# A minibinder for a mycobacterial serine/threonine protein kinase

The surface this binder covers belongs to a serine/threonine protein kinase from Mycobacterium, possibly a single domain of it. Hydrophobic side chains on its strands lie beside a helix rich in small residues, with polar and charged groups nearby.

Target sequence: MVAVAACGGAAVLSSTANSAAAPSGKLMEMLPPGFSSANCVEKQASGPAVERVTCDQNSDTSGPSYALFLLYANSSDLASEFKTGPAAGGYKVSSTCPGGKGSPADWSEGSSQTAGQVECAVSSEGYPTVIWSDTSKLRVGVLEGKGQTIDSLFKWWSEKA

Starting binder sequence: QEALERAKREFLEAVREEWREAGGEGEEELDEELESKLEEVDEEELEKAQREFEAWLAWTGARSAERQRDFIRRLMEEIEEARRQ

The binder has 85 residues and meets the target through its third and fourth helices and the loop between them. All structures and binding effects here are model predictions, and experiments might show otherwise. Each mutant is made from, and compared with, the best design so far, the incumbent.

1. Is the F11→W, R67→A, R74→Q mutant a weaker or stronger partner for the target? Weaker, the model predicts. On the binder's fourth helix, R67 forms salt bridges with target E125 and E144, and R74 hydrogen-bonds to the backbone of target A87 and A88. Neither replacement holds a contact, and the binder shifts, losing its T60, S64 and E66 contacts too. Position 11 stays off the interface, so the missing arginines are the likelier cause.

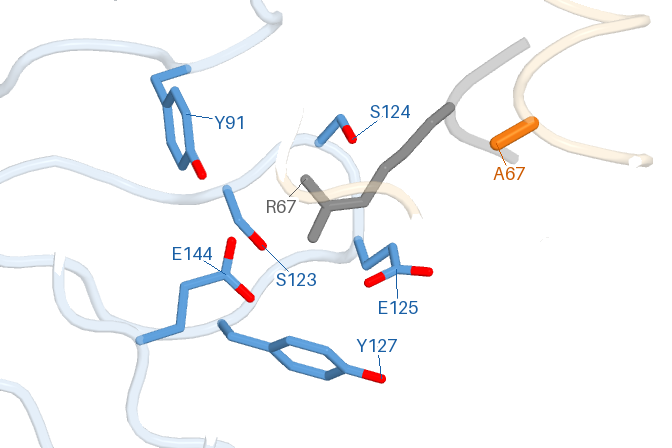
R67→A near target E125 and E144, with the old side chain gray, the new one orange and target residues blue. In every panel, a dashed line is a polar contact in that particular model; some don't hold up in repeat predictions, and the text doesn't count them.

2. Say we engineer Q50→H and W59→I into the binder: gain, loss, or no real change in binding? A large predicted loss, with no reliable placement on the target. Both sit on the third helix. Q50 has no lasting contact, but W59 lies against target L70, G85, P86, I131, V140 and V142 and hydrogen-bonds to E81. Isoleucine, smaller and without a ring NH, can probably fill neither role.

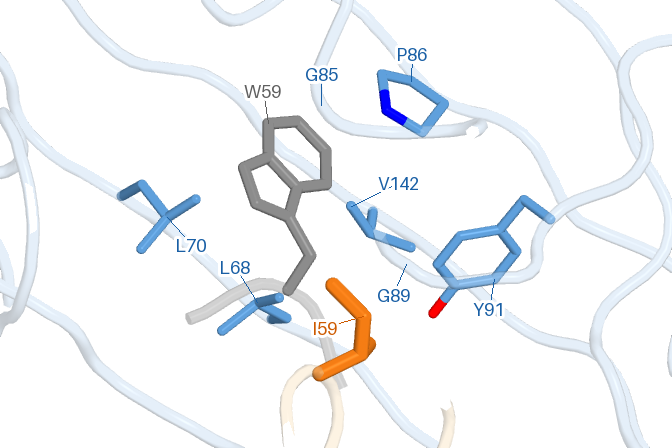
W59→I with target L70, G85, P86 and V142.

3. Does binding survive E10→Q and E54→K intact? No, it is predicted to weaken. Position 10, on the first helix, has no steady contact either way. On the third, E54 only grazes target S46, while K54 makes a backbone hydrogen bond with it. Binder T60, however, leaves target G89. A new hydrogen bond need not mean a better design.

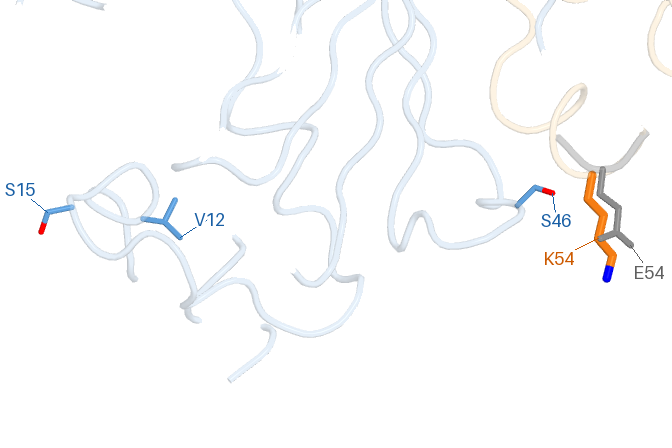
E54→K with target V12, S15 and S46.

4. Do A55→G and W59→Q make a weaker or stronger partner? Far weaker in the model, which finds no convincing pose. Binder A55 merely brushes target A88, though glycine may loosen the third helix. Glutamine can donate a hydrogen bond but lacks tryptophan's broad face, which again suggests that this patch needs the ring.

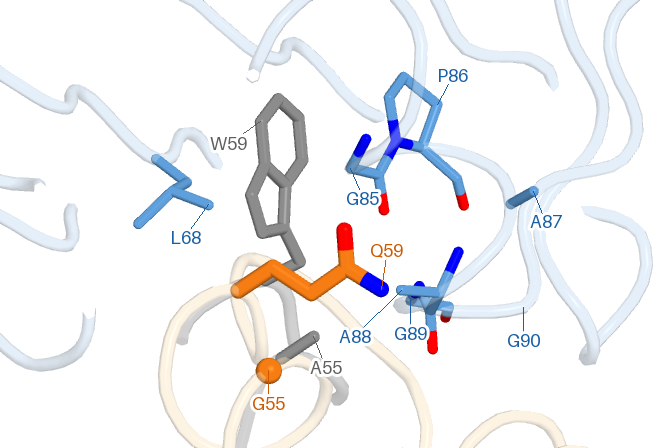
W59→Q and A55→G laid onto the incumbent's pose, near target G85, P86 and A88.

5. Suppose we introduce A7→R, E18→T and R74→E: gain, loss, or no real change? A predicted loss. The first-helix positions stay clear of the target, while glutamate cannot donate binder R74's hydrogen bonds to the target backbone. The pose moves, and binder R63 gains a backbone hydrogen bond with target E125, but T60, S64 and E66 lose their partners.

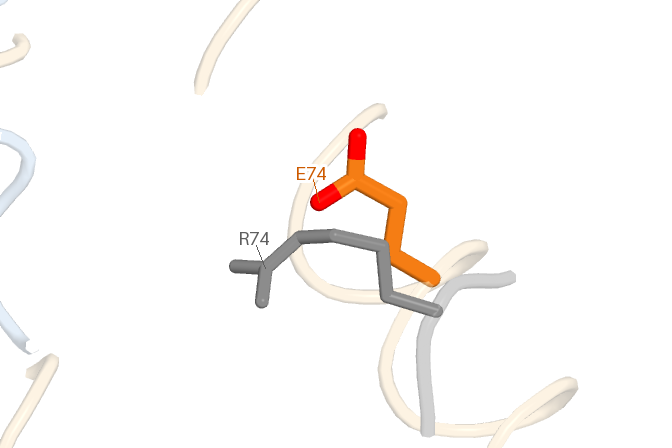
R74→E with the old binder laid onto the new pose and no target residue close enough to draw.

6. Does binding come through V15→I and A58→Q intact? Yes, and it is predicted to improve, making this the incumbent. Binder A58 offers only a backbone hydrogen bond with target R52. Glutamine keeps that, rests against target L70, and hydrogen-bonds to S46, including its backbone. Its length and polar tip plausibly explain the gain, though I15, away from the interface on the first helix, may contribute.

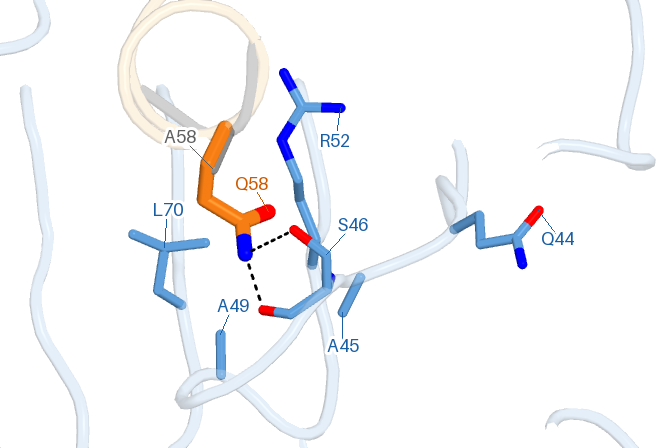
A58→Q with target S46, R52 and L70.

7. Is the E66→R, R67→Q, R74→H mutant weaker or stronger? Weaker, by the prediction. Binder E66 sits against the like-charged target E125; arginine removes that pairing but makes no stable contact. Q67 still touches E125 and hydrogen-bonds to target S124, yet cannot form the salt bridges. H74 loses the bond to target A88, and binder Q58 loses a bond to S46. The lost arginine contacts probably outweigh any relief.

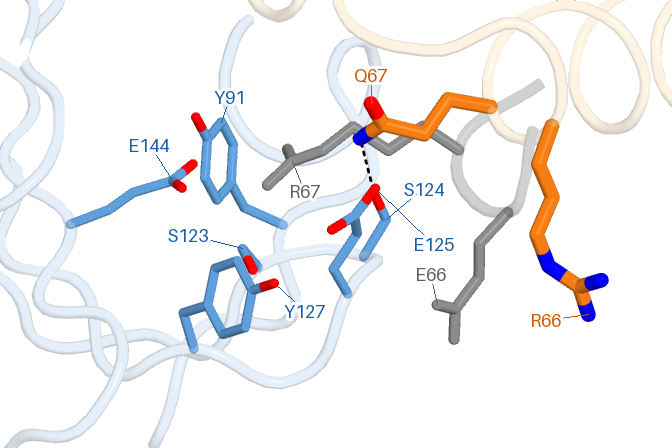
R67→Q and E66→R with target S124, E125 and E144.

8. With W59→Y, E66→D and R74→I, do we get a gain, a loss, or no real change? A large computed loss, leaving no trustworthy pose. Tyrosine is aromatic but may not match binder W59's fit against target L70 and P86 or its bond to E81. Aspartate keeps a negative charge at 66, and isoleucine cannot replace R74's hydrogen bond. Any of these could contribute.

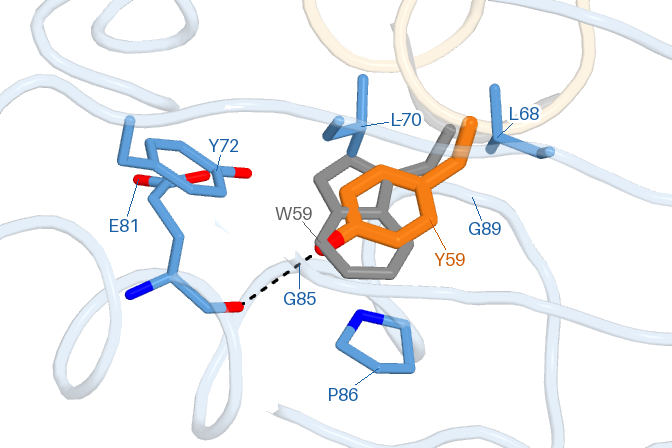
W59→Y with target L70, E81, G85 and P86.

9. Does binding survive E21→R and E45→I? Yes, it is expected to improve, and this mutant becomes the incumbent. These binder positions, on the first and third helices, make no persistent target contact before or after. The binder becomes less negative, but the contacts do not explain the gain.

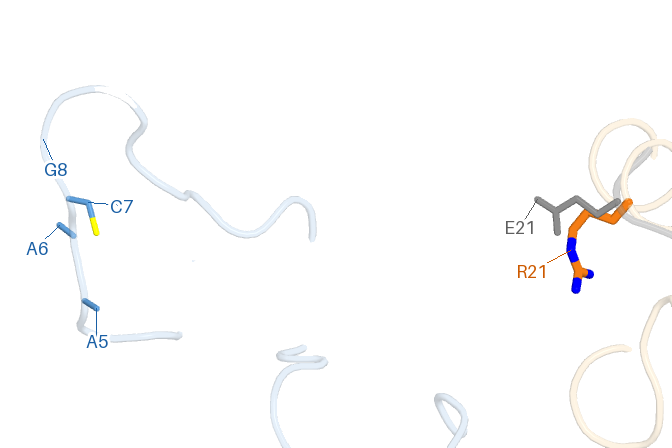
E21→R with target A5, A6, C7 and G8.

10. Do Q50→M and W56→F give a weaker or stronger partner? Neither, the model suggests, so the incumbent stays. On the third helix, W56 leans on target G89, whereas the smaller phenylalanine only skims A88 and G89. Position 50 still has no steady contact, and binder E54 settles against target S46. The full tryptophan seems dispensable at 56.

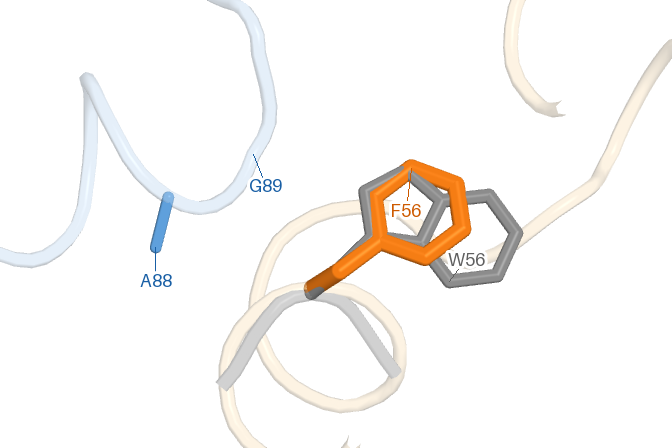
W56→F with target A88 and G89.

11. Say we combine W56→F with E66→K: gain, loss, or no real change? No real change is predicted. F56 keeps the contact with target G89, and K66 lies against target S124 and E125, ending the like-charge pairing. Binder R74 gains packing on target A88 while binder D70 loses it on S124. The chemistry looks sensible, but the mutant is not kept.

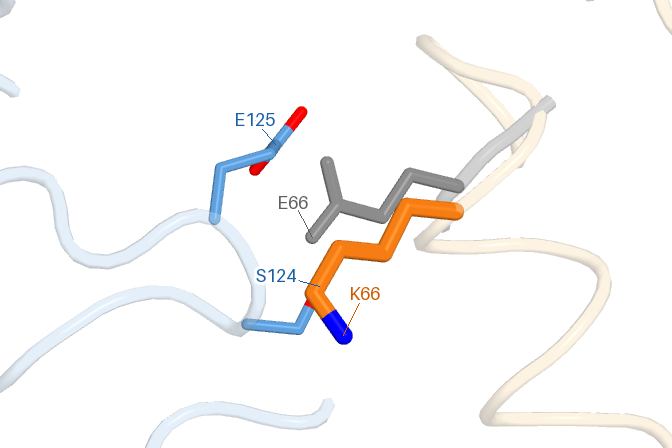
E66→K with target S124 and E125.

12. Does binding withstand E54→I, R63→Y and R67→E? No, it is predicted to weaken sharply, with no dependable pose. E54 has little contact to lose, but R63, in the binder's loop, rests on target Y66 and pairs with E144. Tyrosine removes that charge, and E67 would put an acid beside target E125 and E144. Lost attraction and new repulsion are a likely explanation.

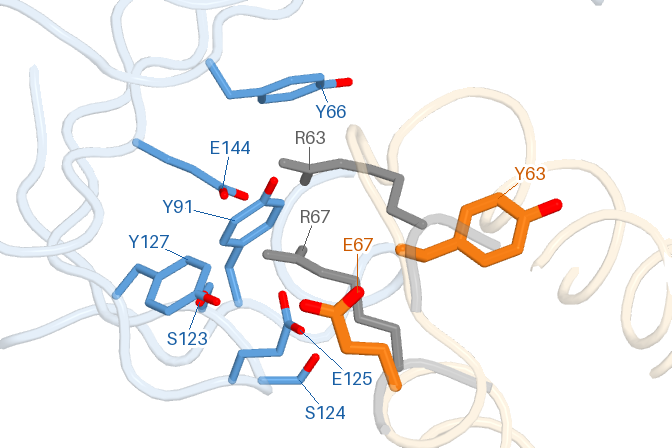
R67→E and R63→Y laid onto the incumbent's pose, near target Y66, E125 and E144.

13. Is the D42→S, T60→S, E66→K mutant a weaker or stronger partner? Stronger, the model says, and it becomes the incumbent. In the binder's loop, S60 keeps threonine's packing on target G89 and adds a hydrogen bond to its backbone. K66 and its neighbours behave as in mutant 11, and S42, in another loop, has no steady contact. Since E66→K brought no gain alongside W56→F, the new bond is an attractive explanation, though no mutant isolates it.

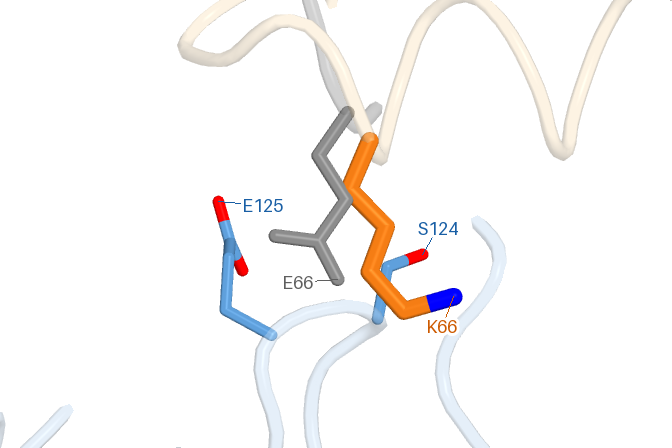
E66→K beside target S124 and E125.

14. If we add S36→A and Q50→M, is there a gain, a loss, or no real change? No real predicted change, and neither is kept. Position 36, on the binder's second helix, has no steady target contact, and M50 only grazes target V2. Both apparently lie too far out to matter much.

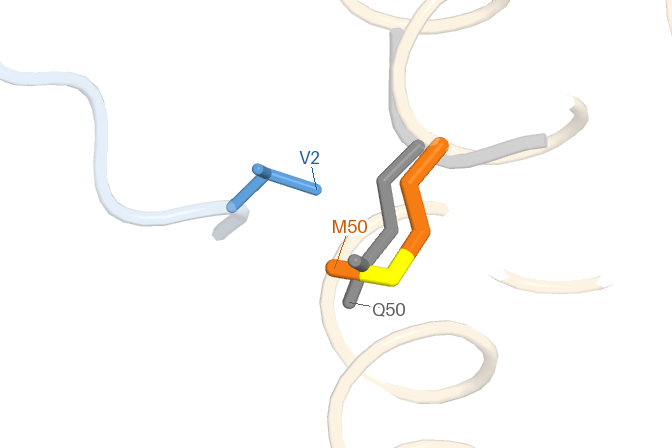
Q50→M with target V2.

15. Does binding survive E32→R and W56→F intact? Yes, intact in the model, but no better, so the incumbent stands. Position 32, on the second helix, remains off the interface, and F56 covers target G89 as tryptophan does. Either ring seems to serve.

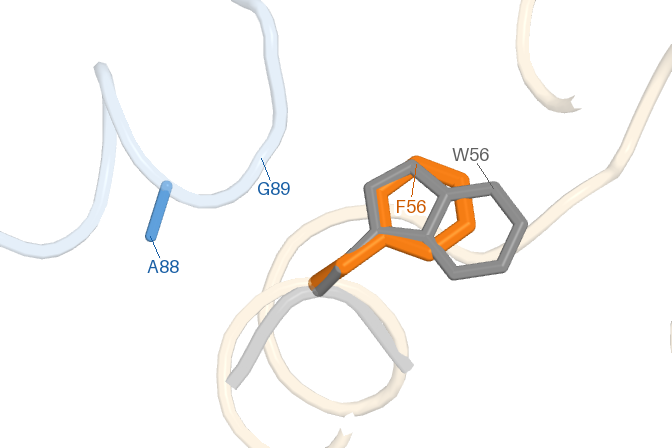
W56→F beside target A88 and G89.

16. Do Q58→H and R74→I make a weaker or stronger partner? Far weaker, it is predicted, with no credible pose. Binder Q58 bonds to target S46 and packs against S46 and L70, a reach that a rigid histidine ring may not reproduce. Isoleucine also gives up R74's bonds to the backbone of target A87 and A88. Their shares of the loss cannot be separated.

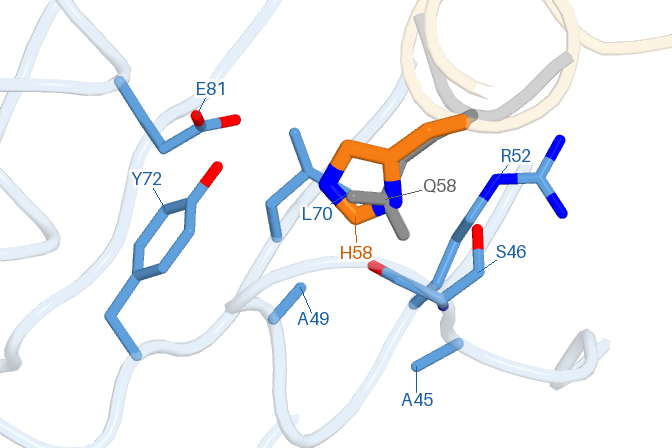
Q58→H with target S46, R52 and L70.

The best design is mutant 13, carrying V15→I, E21→R, D42→S, E45→I, A58→Q, T60→S and E66→K. It is predicted to bind far better than the start, with a confidently modelled interface.

Final binder sequence: QEALERAKREFLEAIREEWRRAGGEGEEELDEELESKLEEVSEEILEKAQREFEAWLQWSGARSAKRQRDFIRRLMEEIEEARRQ

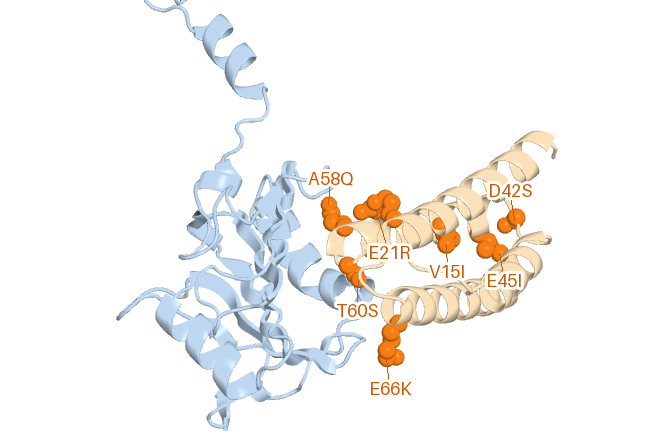
The final complex, with the target pale blue, the binder pale orange and side chains that differ from the start as orange spheres.

What does this target want from a binder? The predictions favor tryptophan at binder position 59, spread over target L70, G85, P86, V140 and V142 and bonded to E81. They favor arginines at 63 and 67 facing the target's acidic patch of E125 and E144, and another at 74 donating hydrogen bonds to the backbone of A87 and A88. Around these, they favor glutamine at 58 reaching target S46 and serine at 60 bonding to G89. Position 56 accepts tryptophan or phenylalanine, and lysine suits 66, though its own benefit is unproven.

The predictions argue against replacing binder W59, removing those arginines, or putting acids at 67 or 74. Every such mutant fares worse, although each also carries other mutations.